Student: The target is mannose-6-phosphate isomerase-like protein, a cupin superfamily member from Alphaproteobacteria, and the binder is a 72-residue minibinder.
Target sequence: MDDTTPGQDAKTAKASANAPRSSDTIRHPLMDVAARLSREAPFETVFESPEVSIELYAPVGADMQKPHDRDELYIIASGEGTFSRGDELVPFAQGDLLFVPAHVPHRFETFSDDFRTWVIFYGDKRGK
Starting binder sequence, the first reference: LRERFEFLRGTTVEVPSKNGPKMVRIRVYVAPETNKVLKVMTDDDGNERSYLIYVDNGDLVIEEVDAEEVLR

Co-folded model of the target and the binder:
């Protein structure tokens, strides 16, 4: 109930060595970010820190991504299709969440023309 | 108890700082009914920051939250 002491900056201001620039709600409108994609770079990073990276990804034609060194969570922003992860093939639709452990081969095998997904990469690269 | 978050994965990363590298423990939880992601980061000094990450009508939303209240 005490909104007058929102973790007083004393507690939150010392949260990390790289104090976040934002302590409030941040919204990235899908269509604004999507407008910044290109065929050469069908992805756009909207948040970057040492421990997490978040991007919008919208492959064209074929999903050309390669296995990543970090764990990934996909949250489908628009569209539908099928997703392979290891030997598993999974259908997906808007709002679905897909988890891929680091280094696991994965691919969006089929997807609608309006397919776009947010990708959260988190954790440190192993061996660093 | 609005949403039930389940632990997904934890890891520790080394982060640069003014006083040399420091360790940050990251715990990630997912709410299977809403597909929201909670990321909880704790540094060597015990400072904690937590973010709720989700998609709302396609848009990405990031909210700073109190993990203790969310995980309650």
């Amino acid at each position: 109930m005490d909104d007058t002491t929102p973790g007083q900056d004393a507690k939150t201001a010392k949260a990390s060595a790289n104090a976040p620039r934002s302590s409030d709600t941040i919204r990235h409108p899908l269509m604004d970010v999507a407008a910044r994609l290109s065929r050469e770079a069908p992805f756009e990073t909207v948040f970057e820190s040492p421990e997490v990276s978040i991007e919008l990804y919208a492959p064209v034609g074929a999903d050309m991504q390669k296995p990543h060194d970090r764990d990934e969570l996909y949250i489908i922003a628009s569209g539908e299709g099928t997703f392979s992860r290891g030997d598993e093939l999974v259908p997906f639709a808007q709002g679905d969440l897909l988890f891929v452990p680091a280094h696991v081969p994965h691919r969006f095998e089929t997807f609608s023309d309006d397919f776009r997904t947010w990708v959260i990469f988190y954790g440190d690269k192993r061996g660093k | 108890l609005r949403e039930r978050f389940e632990f997904l994965r934890g890891t520790t990363v080394e982060v640069p700082s003014k006083n040399g590298p420091k360790m940050v423990r990251i715990r990630v939880y997912v709410a299977p009914e809403t597909n929201k992601v909670l990321k909880v980061m704790t540094d060597d000094d015990g400072n904690e920051r937590s973010y709720l990450i989700y998609v709302d009508n396609g848009d990405l939303v990031i909210e700073e939250v109190d993990a203790e209240e969310v995980l309650r």

Tutor: The structures and binding outcomes discussed here are all computed by a prediction model; none has been measured in an assay.

Student: Take the mutant p.Val15Tyr/p.Asn35Gln/p.Glu63Asp. How does it fare?

Tutor: It comes out behind in the prediction, so the reference stays. On binder strand 3, Asn35's side chain hydrogen-bonds to the backbone of the target's Gly95 and rests on Leu97; the longer Gln35 loses both and touches Asp96. That lost bond is a likely cost. Tyr15 stays on the target's Pro50, and Asp63 hydrogen-bonds to Thr25.

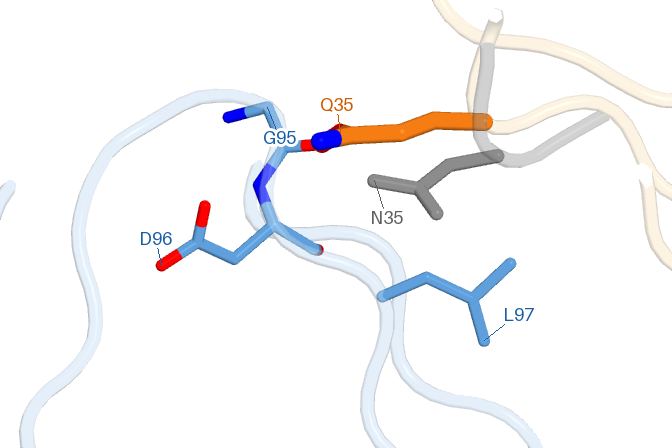
p.Asn35Gln near target residues Gly95, Asp96 and Leu97, with the old side chain gray, the new one orange and the target blue. These views use one predicted model apiece and draw its polar contacts as dashes; the text goes by what most predictions agree on, which may be fewer bonds.

Student: Next is p.Arg9Met/p.Asp43Ile/p.Ile62Pro, made on the same reference.

Tutor: This mutant is expected to be a much weaker binder, and the reference stands. Arg9 had a salt bridge with the target's Asp71, Ile62 paired backbone to backbone with Ile26, and Asp43 had no lasting contact. The mutant has no reliable predicted pose, so its new contacts can't be read. Proline lacks the backbone NH that strand pairing uses, which probably hurts at position 62.

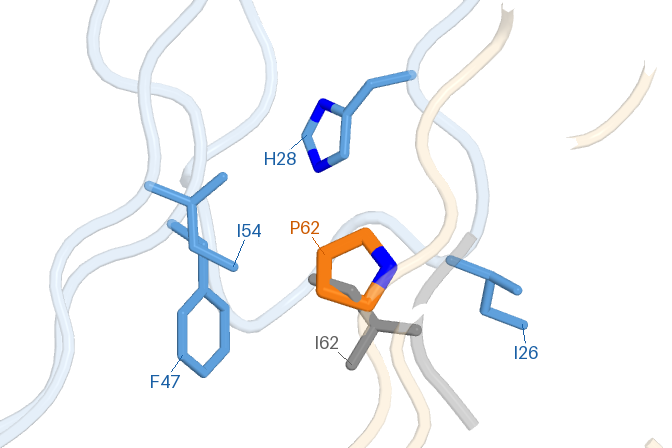
p.Ile62Pro near target residues Ile26, His28, Phe47 and Ile54.

Student: And p.Val13Ala/p.Tyr51Lys/p.Val55Leu?

Tutor: This one is predicted to strengthen binding, and all three edits carry forward into a new reference. On strand 4, Leu55 keeps Val55's contacts with the target's Ile75 and Trp118 and adds Ala77; its extra size probably suits that greasy patch. Ala13 keeps its neighbors Glu51, Gly123 and Asp124, while residue 51 has only slight contact before and after. Elsewhere, the binder's Lys39 gains a salt bridge with Glu51. The trial can't say which edit helps.

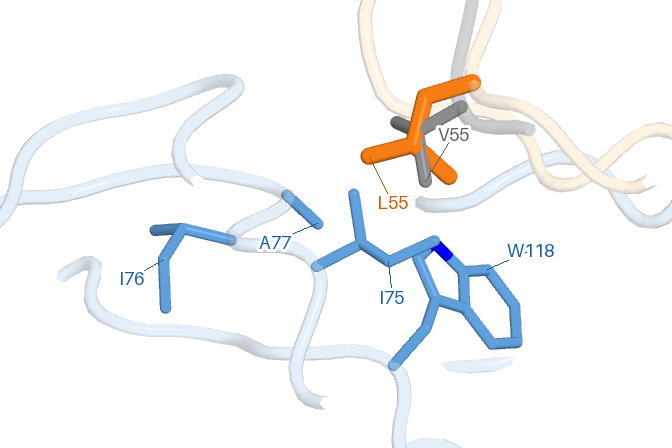
p.Val55Leu near target residues Ile75, Ile76, Ala77 and Trp118.

Student: From that reference, what about p.Leu55Phe/p.Gly58Ala/p.Glu63Lys?

Tutor: Binding is predicted to weaken badly, so nothing is kept. Yet Phe55 holds every contact of Leu55 and adds the target's Ile76, and Ala58 keeps its backbone hydrogen bond to Trp118 while gaining Leu30. Only Lys63 loosens, from resting on Thr25 to grazing it and Asp24. These contacts don't explain so large a drop.

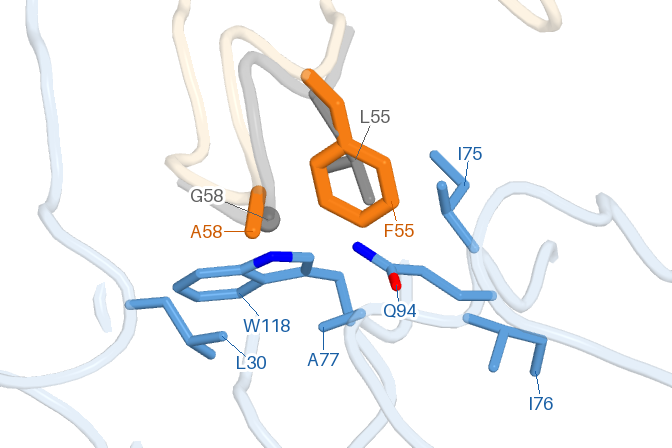
p.Leu55Phe and p.Gly58Ala near target residues Leu30, Ile75, Ile76, Ala77, Gln94 and Trp118.

Student: Now p.Thr12Val/p.Lys39Ile/p.Met41Leu.

Tutor: It is computed to be strongly favorable, and the three edits join the reference. That comes despite two losses: Thr12's backbone pairing with the target's Asp124, and Lys39's salt bridge with Glu51. Ile39 stays against Val52, where a greasy side chain plausibly fits better than a charged one. Leu41 still covers Glu51, and the binder's Arg9 now also reaches Tyr122. The credit belongs to the set, not to any single edit.

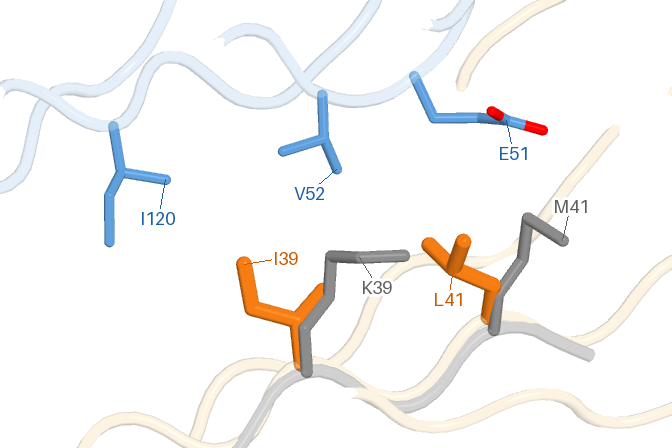
p.Lys39Ile and p.Met41Leu near target residues Glu51, Val52 and Ile120.

Student: On this newer reference, consider p.Arg9Met/p.Asp59Met/p.Leu60Asn.

Tutor: A much weaker binder is expected, and the reference is unchanged. Arg9 bridges to the target's Asp71; on strand 5, Asp59 bridges to Arg27 and its side chain hydrogen-bonds to the backbone of Leu30. Next to it, Leu60 pairs with His28 and covers Trp118. The mutant again lacks a trustworthy pose. Neutral Met can't replace either charge pair, which likely matters.

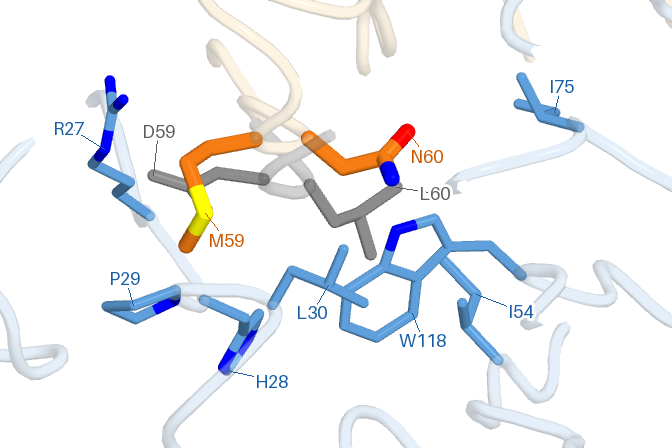
p.Leu60Asn and p.Asp59Met, laid onto the earlier design's pose, near target residues Arg27, His28, Pro29, Leu30, Ile54, Ile75 and Trp118.

Student: What does p.Ala13His/p.Val37Ser/p.Glu64Lys do?

Tutor: It falls far behind in the prediction, so the reference holds. Val37, on strand 3, sits against the target's Leu73, Leu97 and Ile120; Ser37 only grazes Ile75 and Leu97, and a small polar residue is probably a poor fit there. His13 shifts from Asp124 to Gly123. Lys64 keeps its backbone pairing with Asp24. Nearby, the binder's Arg9 and Thr11 both lose Tyr122.

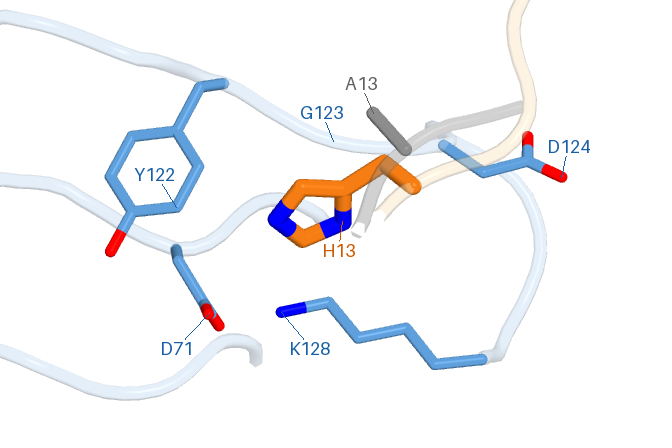
p.Ala13His, with the old binder laid onto the new pose, near target residues Asp71, Tyr122, Gly123, Asp124 and Lys128.

Student: Then p.Ile53Val/p.Ile62Met/p.Glu63Trp?

Tutor: The prediction shows no clear change, and the reference is kept. Val53 holds the target's Ile120 and adds Ile54. Met62 keeps the backbone pairing with Ile26 and adds Phe47 and Ile54, while Trp63 stays on Thr25. Against that, the binder's Asp59 no longer rests on Arg27, so gains and losses may roughly cancel.

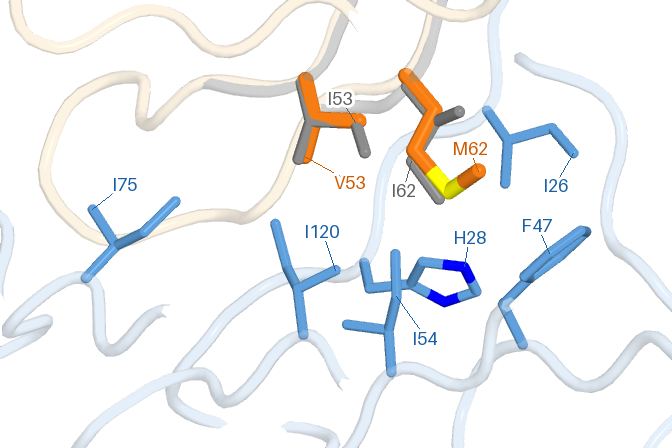
p.Ile62Met and p.Ile53Val near target residues Ile26, His28, Phe47, Ile54, Ile75 and Ile120.

Student: How about p.Arg9Tyr/p.Val15Leu/p.Val61Ile?

Tutor: This is computed to be very unfavorable; the reference remains. Tyr9 still touches the target's Asp71 and Tyr122 but gives up Phe99 and the salt bridge. Being neutral, it can't answer Asp71's charge, a probable reason for the fall. Leu15 keeps Pro50 and Glu51, and Ile61 sits more firmly on Arg27.

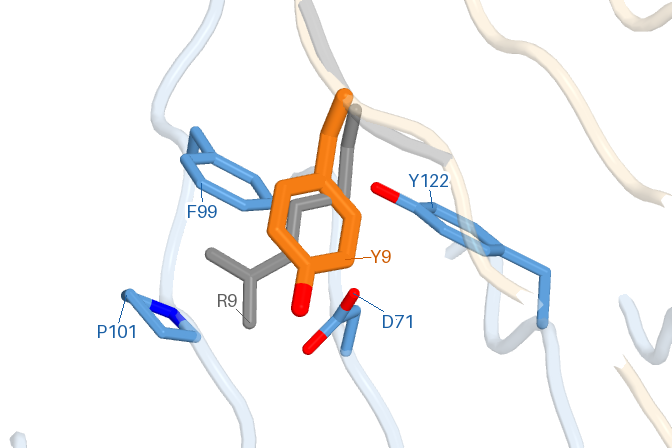
p.Arg9Tyr near target residues Asp71, Phe99, Pro101 and Tyr122.

Student: And p.Arg9Ile/p.Val28Trp/p.Glu63Asn?

Tutor: Binding is predicted to weaken sharply, leaving the reference in place. Ile9 keeps only the target's Phe99, and the loss of the charge pair with Asp71 is again a likely cost. Trp28, on strand 2, spreads from Tyr122 onto Leu73 and Ile120, but the binder's Leu8 loses Leu73 and Phe99. Asn63 adds a hydrogen bond to Thr25.

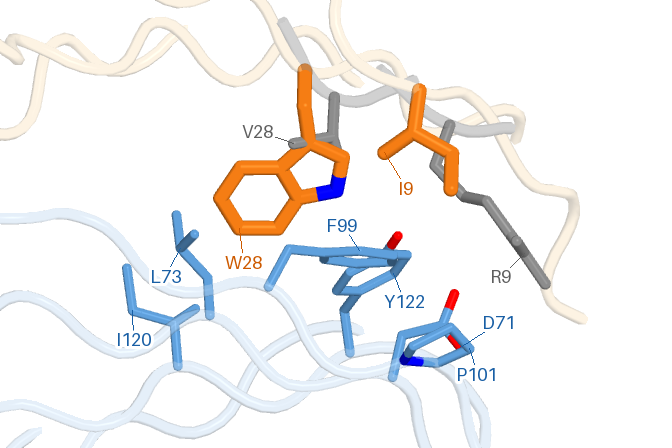
p.Arg9Ile and p.Val28Trp near target residues Asp71, Leu73, Phe99, Pro101, Ile120 and Tyr122.

Student: Try p.Asn35Asp/p.Ile53Met/p.Leu60Val.

Tutor: The mutant is expected to be a weaker binder, so no edit is adopted. Asp35 still rests on the target's Leu97 but loses the hydrogen bond to the backbone of Gly95, as Gln35 did; that shared loss may be the reason. Met53 adds Ile54, and Val60 keeps Leu60's contacts with His28 and Trp118.

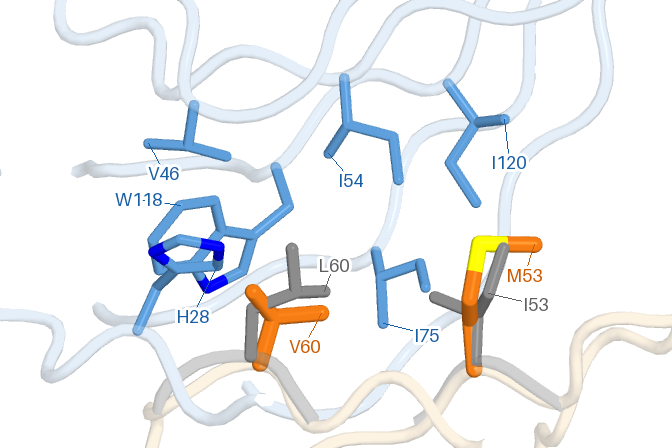
p.Leu60Val and p.Ile53Met near target residues His28, Val46, Ile54, Ile75, Trp118 and Ile120.

Student: What of p.Ile53Val/p.Leu55Gln/p.Leu60Tyr?

Tutor: It comes out far behind, and the reference stands. Gln55 keeps the target's Ile75 and Trp118, and its side chain hydrogen-bonds to the backbone of Ile76, but a polar group probably sits uneasily in that greasy patch. Tyr60 gains Ile54, Ile75 and Ile120 while giving up its packing on His28. Farther off, the binder's Glu64 loses its backbone pairing with Asp24.

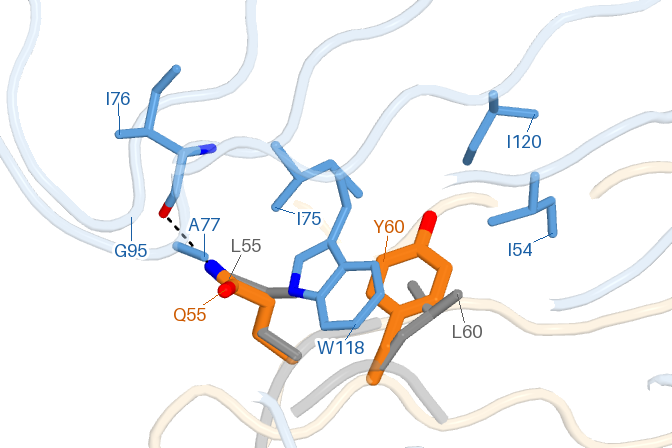
p.Leu60Tyr and p.Leu55Gln near target residues Ile54, Ile75, Ile76, Ala77, Gly95, Trp118 and Ile120.

Student: Next, p.Ala13Glu/p.Val37Ile/p.Leu55Ile.

Tutor: This is computed to be unfavorable, and the reference is retained. Glu13's side chain hydrogen-bonds to the backbone of the target's Asp124, yet it puts a negative charge near Asp124's own, and repulsion is a plausible cost. Ile37 trades Ile120 for Ile75. Ile55 keeps Ile75 but loses Trp118.

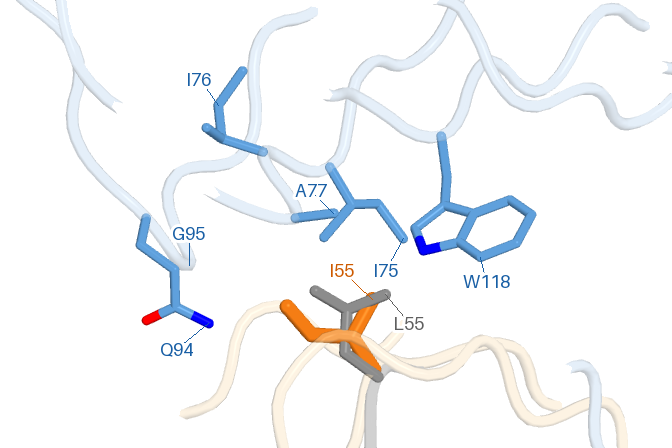
p.Leu55Ile near target residues Ile75, Ile76, Ala77, Gln94, Gly95 and Trp118.

Student: And p.Asp56Gly/p.Ile62Leu/p.Glu64Leu?

Tutor: Predicted binding stays about level, so the reference doesn't move. Gly56 loses Asp56's salt bridge with the target's Arg27, though its backbone now hydrogen-bonds to that residue. Leu62 keeps its pairing with Ile26 and adds Phe47 and Ile54; Leu64 keeps its pairing with Asp24. The added greasy contact may offset the lost charge pair.

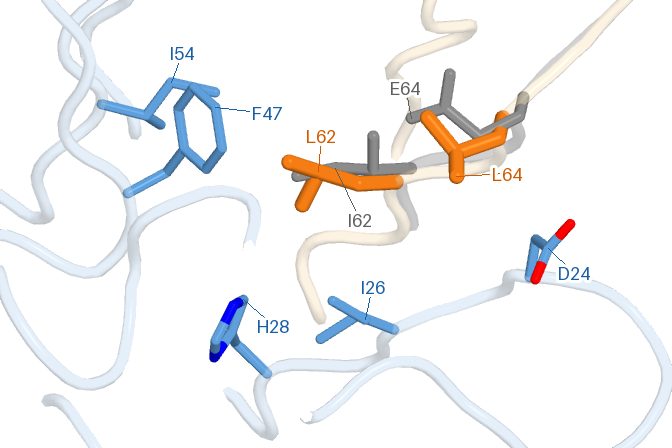
p.Ile62Leu and p.Glu64Leu near target residues Asp24, Ile26, His28, Phe47 and Ile54.

Student: Now p.Leu8Ile/p.Arg9Phe/p.Ile26Tyr.

Tutor: A much weaker binder is expected, and the reference is untouched. Phe9 touches the same target residues as Arg9, namely Asp71, Phe99 and Tyr122, but without the salt bridge, which is probably what counts. Ile8 loses steady contact with Leu73 and Phe99. Tyr26 does gain a hydrogen bond to the backbone of Gly123.

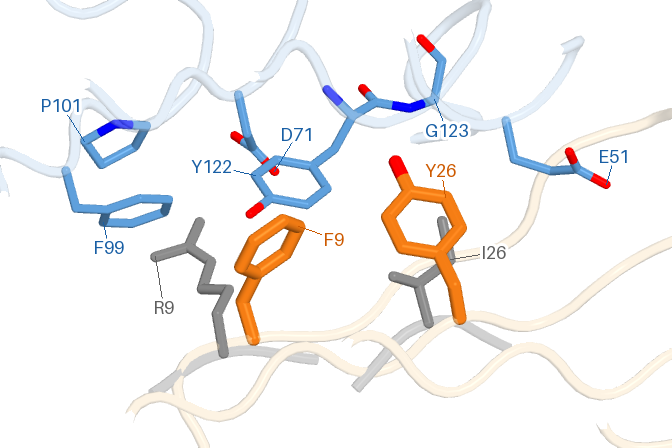
p.Arg9Phe and p.Ile26Tyr near target residues Glu51, Asp71, Phe99, Pro101, Tyr122 and Gly123.

Student: What about p.Val12Arg/p.Val28Leu/p.Val30Tyr?

Tutor: The prediction puts it far behind, and the reference is kept. Arg12 regains the backbone pairing with the target's Asp124, and Leu28 adds Leu73 to Tyr122. Tyr30 stays on Leu97, but the binder's Asn35 and Val37 both lose that residue; the larger Tyr may crowd them.

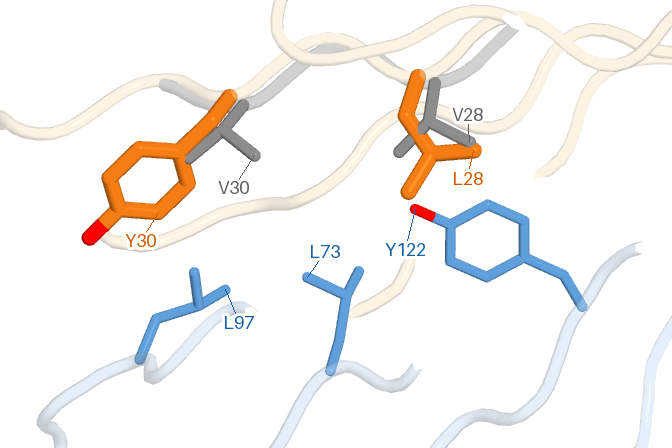
p.Val28Leu and p.Val30Tyr near target residues Leu73, Leu97 and Tyr122.

Student: Which design is best overall?

Tutor: It is the reference carrying p.Thr12Val/p.Val13Ala/p.Lys39Ile/p.Met41Leu/p.Tyr51Lys/p.Val55Leu, predicted to bind much more strongly than the start.
Final binder sequence: LRERFEFLRGTVAEVPSKNGPKMVRIRVYVAPETNKVLIVLTDDDGNERSKLIYLDNGDLVIEEVDAEEVLR

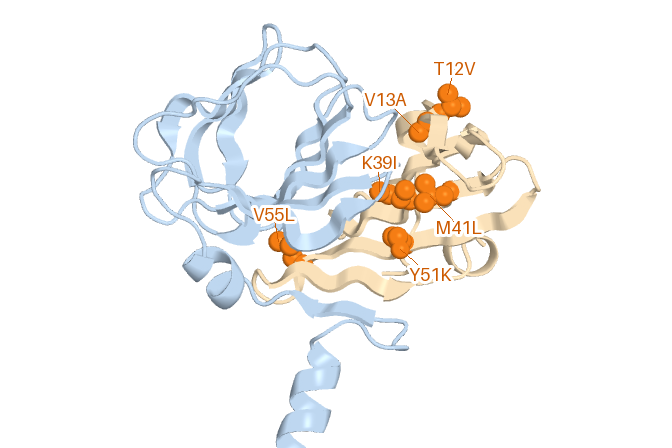
The whole final complex, target pale blue and binder pale orange, with the side chains that differ from the start as orange spheres.

Student: So what does this target want from a binder?

Tutor: The predictions favor Arg at position 9, facing the target's Asp71: Met, Tyr, Ile and Phe all sit in much weaker mutants, though always alongside other edits. They favor Asn35, whose side chain bonds to Gly95's backbone; Gln and Asp both lose that bond and rank lower.

The center wants greasy side chains of the right size. Leu55 against Ile75 and Trp118 is favored over the Phe, Gln and Ile mutants, and Val37 over Ser and Ile. Leu8, Val28 and Leu60 are also best left alone, since every mutant changing them ranks lower. Ile39 beside Val52 belongs to a strongly favorable set.

At the edges, keep position 13 small, as His and Glu both appear in weaker mutants, and keep Asp59 facing Arg27. Position 62 seems to tolerate Met or Leu, but avoid Pro. Asp56 may be dispensable, given the level result with Gly. Because edits came in threes, each of these lessons is a lean, not a proof.